Engineer: How does an antibody grip a surface where exposed hydrophobic side chains lie among arginines and acids, across both helices and strands? That is the problem at this site on a bacterial RelE/ParE family toxin from a type II toxin-antitoxin system.

The target is: MSRSLAFRRQARQEFDAAGDWYERERSGLGQAFLAEVERVLQRVVSNPEAFPEVLEGIRKAVIKRFPYCLYFRIRGEVIVVLAVFHSARNPAVWRTRK

The starting Fv is: VH: EVQLVQSGAEVKKPGESLKISCKGSGYASFLSTVGWVRQMPGKGLEWMGIINFLTSNTRYSPSFQGQVTISADKSITTAYLQWSSLKASDTAMYYCARRENIEDDQVVYWGQGTLVTVSS VL: DIVMTQTPLSSPVTLGQPASISCRSSQSLLDQFGNTGLSWLQQRPGQPPRLLIYKVSDRDSGVPDRFSGSGAGTDFTLKISRVEAEDVGVYYCMQILYLPYTFGGGTKVEIK

The two are predicted to dock like this:
């Protein structure tokens, strides 16, 4: 069953910043990043329970071909994206997000 | 700024088909939801339905279920509203409205409107 | 469906005087994240709707501070502290929390 999707503002800012950074690095790379995030999000909304829980209530999806992960929580009929985070960054930055 | 540009005014006869469009701009359109709103002459606003660009799932208000078709072409960031057989009672202004799917942001952007006139 | 009830239907106001518009929802608009999904729209004659206020009280970009929103739960108010000629139009409350989204019936503000 598909749920709706919502980004926390911080997560959307992280996503936008990553896309902008890749596009500055090479034309078209930002669009490739967006495409991989879209693919991951389609899987997440279709079957969120297939993704491993890494903290109580928080699940992780790997963004293929890019060193980024997407962290989300299931809240009823809504999937809430908590973070879009580079693998090298300190995960404490997002762990308190609800 | 997100801008929504709708197709132009239409004058049609009862029984004819029609498809009007709402083209958006901006970053990552797959994170958007676009809705259609009817305003009959001299009346208030009525929500007709929405489409989620990520999933292509549509949701209709009960009074519009089966009366219209909402669709999208994600490659050009465009949503559509379609009638298979127009009635004179379909004469109205039609707006599209777009929401970014940000949990903390409840901002909705509006198109300029498409006037549809259905008369014998 | 969430029913949104606006009062008054018409609000004739003298230039420079305040206007107050009420909106009542048939159920709480508080979401699971602590946000309240109540917006106010302005529709000037011959124009599309324009977002005025969202999350009960947050003014959209470019909206003058004479517009203010308040309320909680099921009862909400839009106030215009000093009505100007450009404020003539119809005002709608709208909820975008639960599908289908719904509008109030509208309140016409006009200069008398």
């Amino acid at each position: 069953m598909s749920r709706s999707l919502a980004f926390r503002r911080q997560a959307r800012q992280e996503f936008d910043a990553a896309g902008d950074w890749y596009e500055r690095e090479r034309s078209g790379l930002g669009q490739a990043f967006l495409a991989e995030v879209e693919r991951v999000l389609q899987r997440v909304v279709s079957n969120p329970e297939a993704f491993p829980e890494v903290l109580e209530g928080i699940r992780k999806a790997v963004i293929k071909r890019f060193p980024y992960c997407l962290y989300f929580r299931i809240r009823g009929e809504v999937i809430v994206v908590l973070a879009v985070f580079h693998s090298a960054r300190n995960p404490a930055v997002w762990r308190t997000r609800k | 700024e997100v801008q929504l540009v709708q197709s132009g005014a239409e004058v049609k006869k009862p029984g004819e088909s029609l498809k009007i469009s709402c083209k958006g701009s901006g970053y990552a359109s797959f994170l958007s939801t676009v809705g259609w709103v009817r305003q009959m002459p001299g009346k208030g606003l009525e929500w007709m339905g929405i489409i989620n660009f990520l999933t292509s799932n549509t949701r209709y208000s009960p009074s519009f279920q089966g009366q219209v078709t909402i669709s999208a072409d994600k490659s050009i960031t465009t949503a559509y509203l379609q009638w298979s057989s127009l009635k004179a009672s379909d004469t109205a202004m039609y707006y599209c409205a777009r929401r970014e799917n940000i949990e903390d942001d409840q901002v909705v952007y509006w198109g300029q409107g498409t006037l549809v006139t259905v008369s014998s | 469906d969430i029913v949104m009830t606006q009062t008054p239907l018409s609000s004739p106001v003298t230039l420079g005087q305040p206007a107050s518009i009420s909106c009542r929802s048939s159920q709480s608009l508080l979401d699971q994240f602590g946000n309240t999904g109540l917006s106010w729209l302005q529709q000037r004659p011959g124009q599309p709707p324009r977002l005025l206020i969202y999350k009960v009280s947050d003014r959209d970009s470019g909206v003058p501070d004479r517009f203010s929103g308040s309320g909680a739960g099921t009862d909400f108010t839009l106030k215009i502290s000093r009505v100007e000629a450009e404020d003539v139009g119809v005002y709608y409350c709208m909820q975008i929390l639960y599908l289908p989204y719904t509008f109030g019936g509208g309140t016409k503000v006009e200069i008398k």

Analyst: The structures and outcomes here are all computed predictions of the interface, not measurements. Numbering runs sequentially along each chain. Antibody residues carry VH or VL, and unprefixed residues belong to the target.

Engineer: What does VH F30H do? This CDR-H1 phenylalanine rests against F15, L34, V37 and E38.

Analyst: It ranks far worse than the start. No reliable binding pose emerges, so there are no new contacts to describe. A smaller, polar ring probably suits this largely hydrophobic patch poorly.

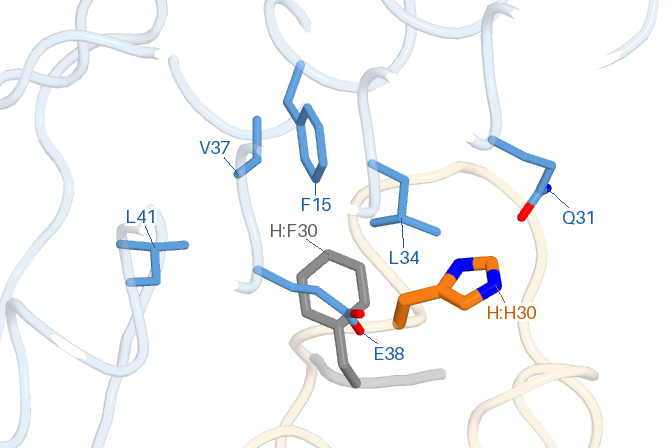
VH F30H near F15, L34, V37 and E38, with the old side chain gray, the new one orange and target residues blue. Dashes in these pictures mark polar contacts in a single prediction; a bond that most other predictions lack is treated as absent in the text.

Engineer: And VH L54Y in CDR-H2? The leucine touches L5, E38, L41, Q42 and V45, and its backbone hydrogen-bonds to Q42.

Analyst: Predicted binding is greatly reduced, and the antibody's placement becomes uncertain. Tyrosine may be too bulky for such close surroundings, or its hydroxyl may lack a partner.

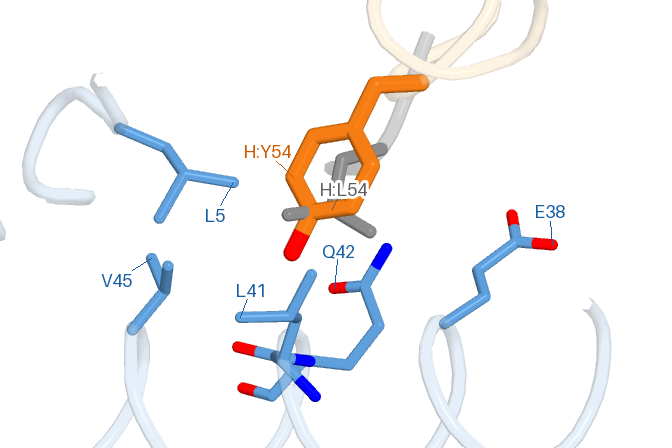
VH L54Y among L5, E38, L41, Q42 and V45.

Engineer: In CDR-H3, VH N101 makes a backbone-to-backbone hydrogen bond with F7. What about VH N101F?

Analyst: It comes out far ahead in the prediction and becomes the working design. The backbone bond stays, and the ring settles against L5. The likely benefit is burying hydrophobic surface beside an existing pairing with the target's strand.

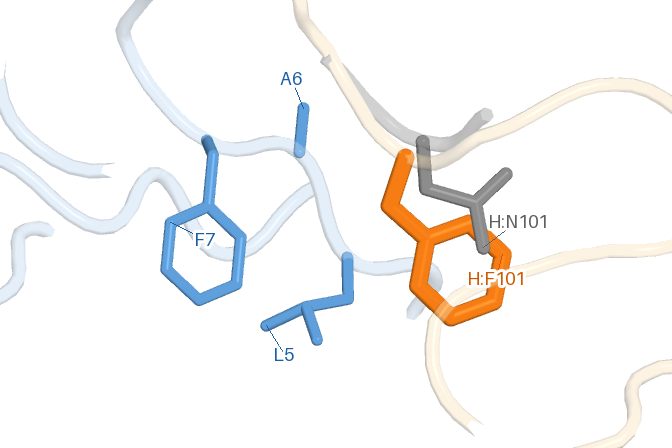
VH N101F beside L5, A6 and F7.

Engineer: VH S29 in CDR-H1 has no stable contact with the target. How does VH S29F fare?

Analyst: It ranks better and is carried forward. The phenylalanine finds no stable target contact either, while VH L54 loses V45 and VH E100 loses its salt bridge to R12. The contacts don't explain the gain.

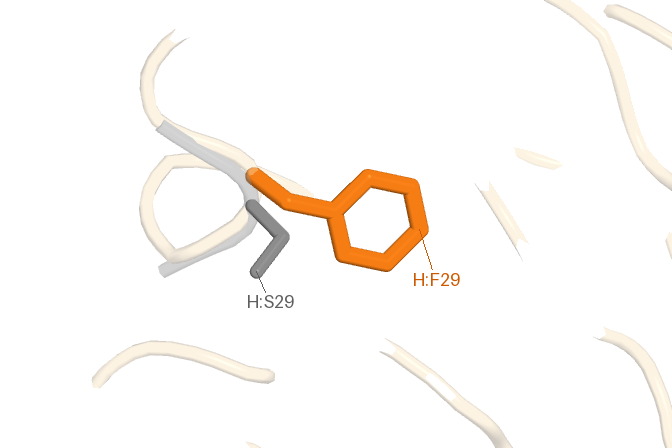
VH S29F, with no target residue near enough to draw.

Engineer: What happens with VH F101K, replacing the ring that lies against L5?

Analyst: Predicted affinity is lower, so phenylalanine stays. Lysine touches A6 but gives up both L5 and the backbone bond to F7. Those losses apparently outweigh gains elsewhere, including the restored R12 salt bridge.

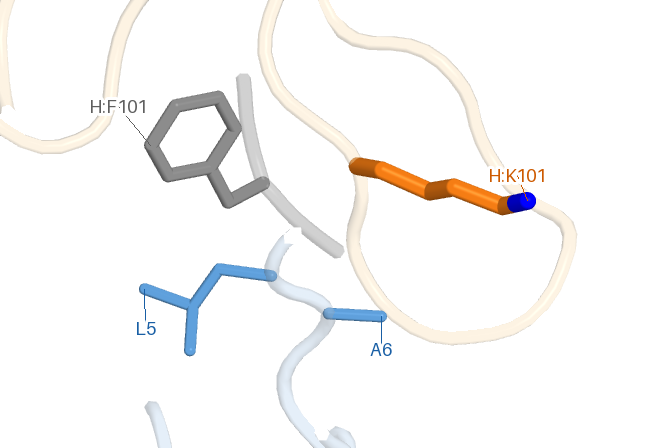
VH F101K beside L5 and A6.

Engineer: In CDR-L1, VL Q32 now only grazes R75 and V78. What does VL Q32S change?

Analyst: Predicted binding is essentially unchanged, and glutamine stays. Serine just brushes R75, so one marginal contact seems to replace another.

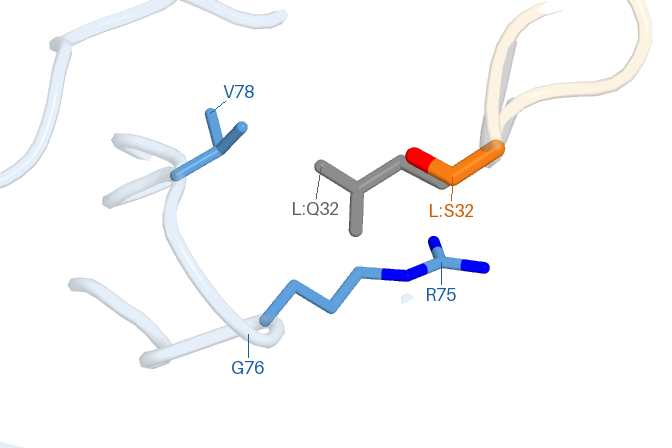
VL Q32S near R75, G76 and V78.

Engineer: VH D104 in CDR-H3 forms a salt bridge with R9. What about VH D104W?

Analyst: That design underperforms in silico. Tryptophan makes no lasting target contact, although VH E100 regains R12. Trading a charge pair for a large, unengaged ring is the probable cost.

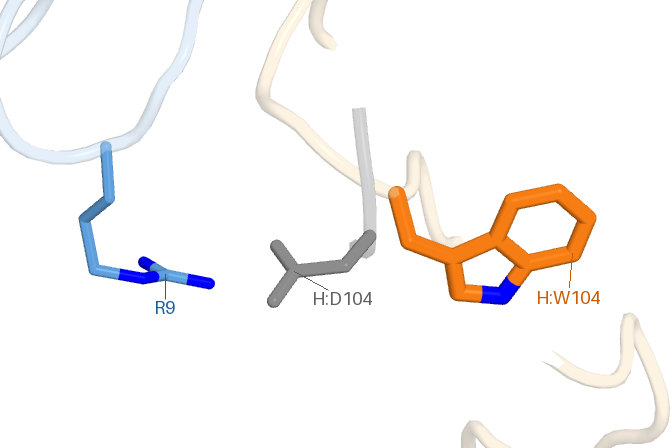
VH D104W beside R9.

Engineer: And VH N57D, where the CDR-H2 asparagine hydrogen-bonds to S2?

Analyst: It ranks about level and isn't adopted. Aspartate only skims S2, suggesting that the bond to this target loop contributes little.

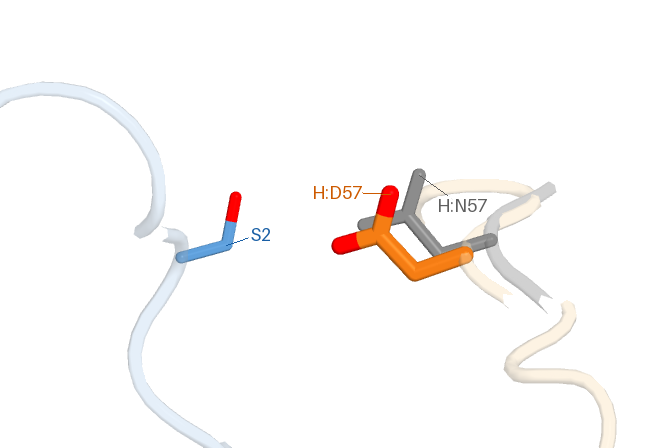
VH N57D beside S2.

Engineer: VH E103 in CDR-H3 lies against R8, forms a salt bridge with it, and pairs backbones with F7. How does VH E103I do?

Analyst: It outperforms the working design in silico and replaces it. Isoleucine keeps the backbone bond and nestles against A6, F7 and V80. VH D104 takes over the R8 salt bridge, VH E100 regains R12, and VH D105 leans on R9. The loop seems to gain hydrophobic contact while neighbouring acids satisfy the arginines.

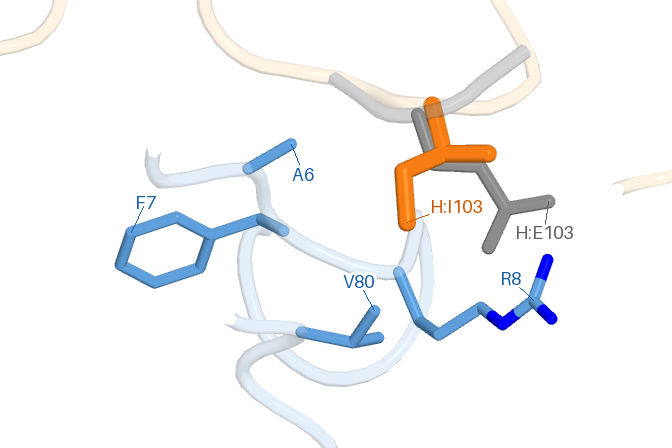
VH E103I among A6, F7, R8 and V80.

Engineer: What about VH Y27L? This CDR-H1 tyrosine contacts F15, D16 and L34.

Analyst: The prediction shows little difference, so tyrosine remains. Leucine touches Q31 instead. VH F30 loses L34 and VH D105 eases off R9, while VL Q32 settles against R75. These shifts may roughly cancel.

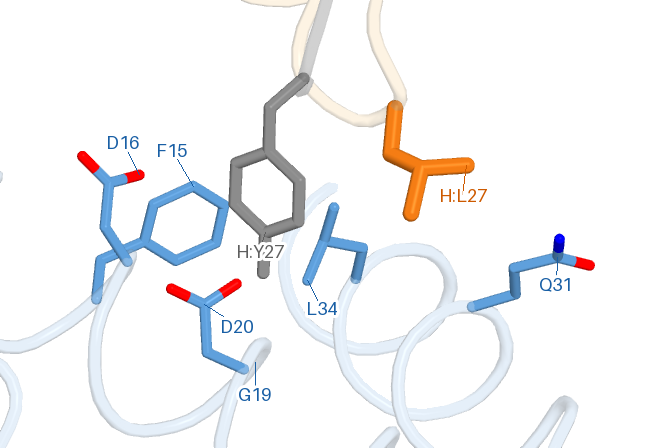
VH Y27L near F15, D16, Q31 and L34.

Engineer: VH F101 still touches L5 and pairs with F7. What does VH F101L do?

Analyst: Predicted affinity is about the same, and phenylalanine is retained. Leucine touches A6 and keeps the F7 bond, while VH L54 picks up L5. Since lysine also reaches A6 yet ranks worse, a hydrophobic side chain with intact backbone pairing seems to matter more than aromaticity.

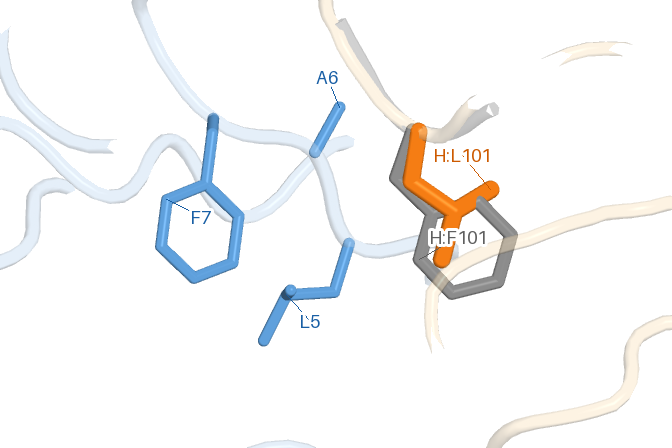
VH F101L beside L5, A6 and F7.

Engineer: VH T55 in CDR-H2 makes only glancing contact with V45. And VH T55G?

Analyst: It comes out behind in the prediction. Glycine has no stable target contact. Among other shifts, VH L54 gains V45, VH F101 moves from L5 to A6, and VH D105 stops leaning on R9. Glycine may loosen the loop, though the contacts don't settle the cause.

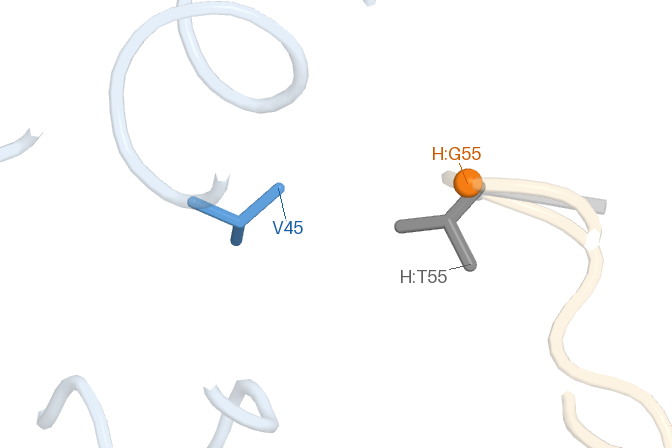
VH T55G near V45.

Engineer: VL Q32 now hydrogen-bonds to the backbone of R75. What comes of VL Q32E?

Analyst: It ranks alongside the working design, which stays. Glutamate bonds to R75 through its own backbone but forms no salt bridge, perhaps explaining why the added charge brings no gain.

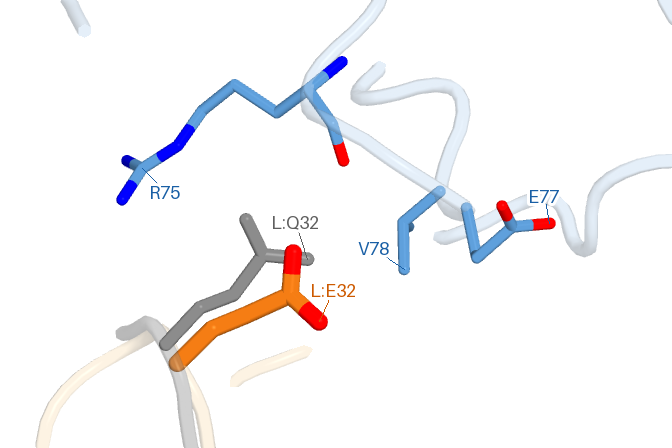
VL Q32E near R75, E77 and V78.

Engineer: How about VH L31H? This CDR-H1 leucine sits against F7, R12 and F15.

Analyst: Predicted binding is reduced. Histidine touches L5 and F7 and hydrogen-bonds to R12, but nearby contacts rearrange, with VH F101 losing L5 and VH I103 no longer packing against F7. The new bond probably doesn't repay putting a polar ring into this hydrophobic cluster.

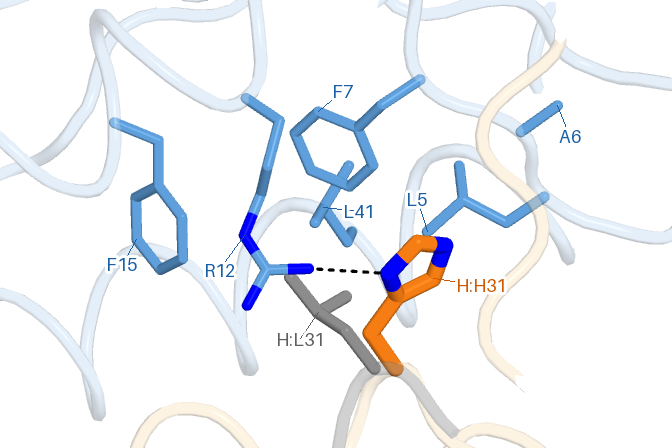
VH L31H among L5, F7, R12 and F15.

Engineer: VH I103 covers A6, F7 and V80. What does VH I103L give?

Analyst: It is roughly a tie in silico, and isoleucine stays. Leucine contacts A6, R8 and V80 and preserves the F7 backbone bond. Either branched shape seems to fit, despite some lost packing around R9.

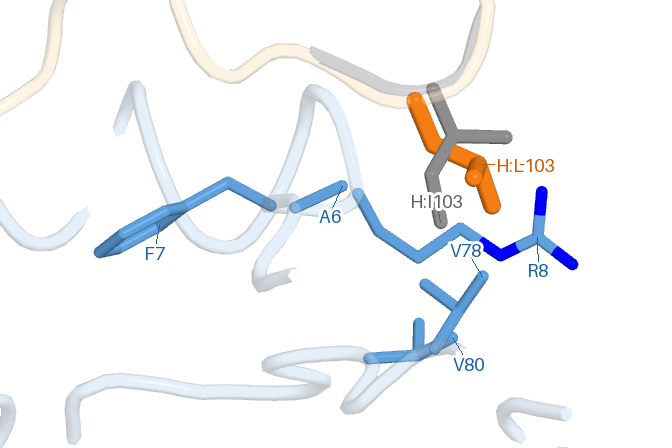
VH I103L among A6, F7, R8 and V80.

Engineer: Its neighbour VH I102 rests on R9 and R12. What about VH I102G?

Analyst: Predicted binding holds about steady, and the mutation isn't kept. Glycine merely grazes F7, so the isoleucine's contact with these flexible arginines appears to add little.

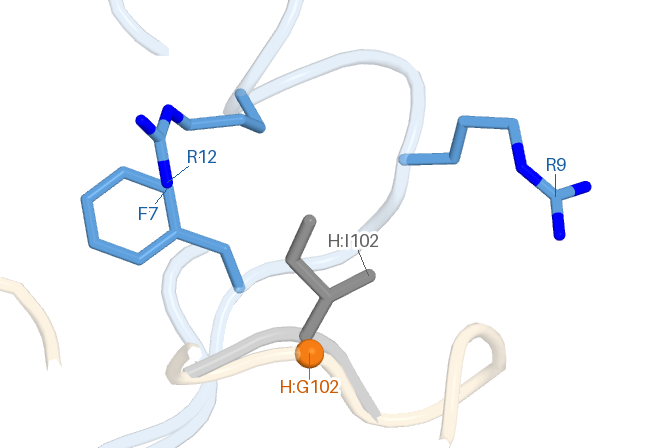
VH I102G near F7, R9 and R12.

Engineer: And VH E100D, at the CDR-H3 glutamate that forms a salt bridge with R12?

Analyst: It ranks about the same, leaving glutamate in place. The shorter acid hardly reaches R12, and VH D105 loses its R9 salt bridge too. These charge pairs may be worth little in competition with water.

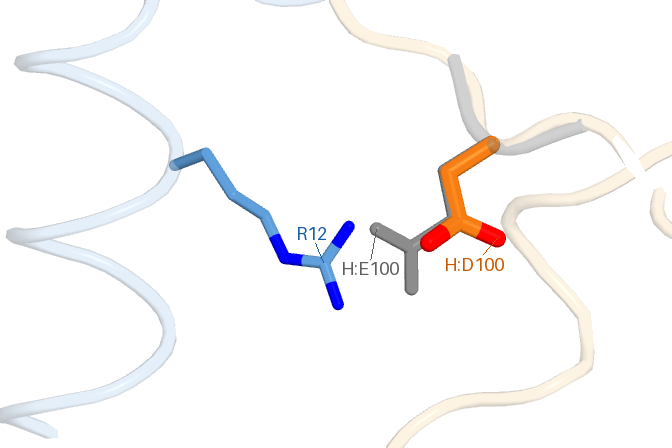
VH E100D beside R12.

Engineer: Which design is best overall?

Analyst: The one carrying VH S29F+N101F+E103I. It ranks far better than the start, with a confidently predicted interface.

Its sequence is: VH: EVQLVQSGAEVKKPGESLKISCKGSGYAFFLSTVGWVRQMPGKGLEWMGIINFLTSNTRYSPSFQGQVTISADKSITTAYLQWSSLKASDTAMYYCARREFIIDDQVVYWGQGTLVTVSS VL: DIVMTQTPLSSPVTLGQPASISCRSSQSLLDQFGNTGLSWLQQRPGQPPRLLIYKVSDRDSGVPDRFSGSGAGTDFTLKISRVEAEDVGVYYCMQILYLPYTFGGGTKVEIK

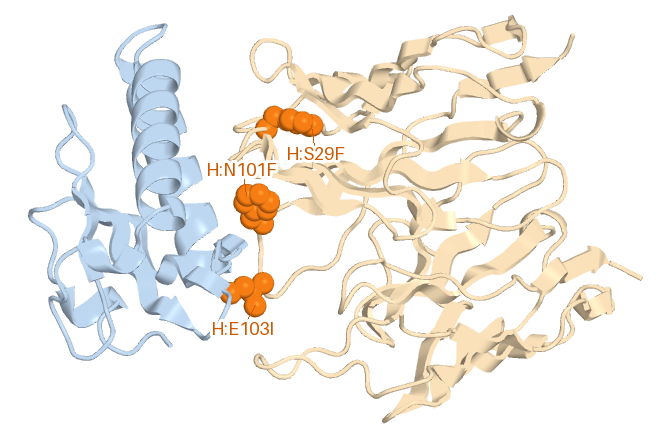
The whole final complex, with the target pale blue, the binder pale orange and side chains that differ from the start as orange spheres.

Engineer: So what does this target want from a binder?

Analyst: The predictions favor a CDR-H3 that pairs its backbone with F7 and lays hydrophobic side chains over L5, A6 and V80: phenylalanine or leucine at VH 101, and isoleucine or leucine at VH 103. Toward the helices, they favor the nonpolar VH F30, VH L31 and VH L54. They also prefer phenylalanine to serine at VH 29, for reasons the contacts leave open.

Charge matters selectively. Aspartate at VH 104, near R8 and R9, ranks above tryptophan, but the R12 salt bridge looks dispensable. VH 27, 57, 100 and 102 and VL 32 each tolerate the substitutions tried. The changes to avoid, by these predictions, are histidine at VH 30 or 31, tyrosine at VH 54, glycine at VH 55, lysine at VH 101 and tryptophan at VH 104.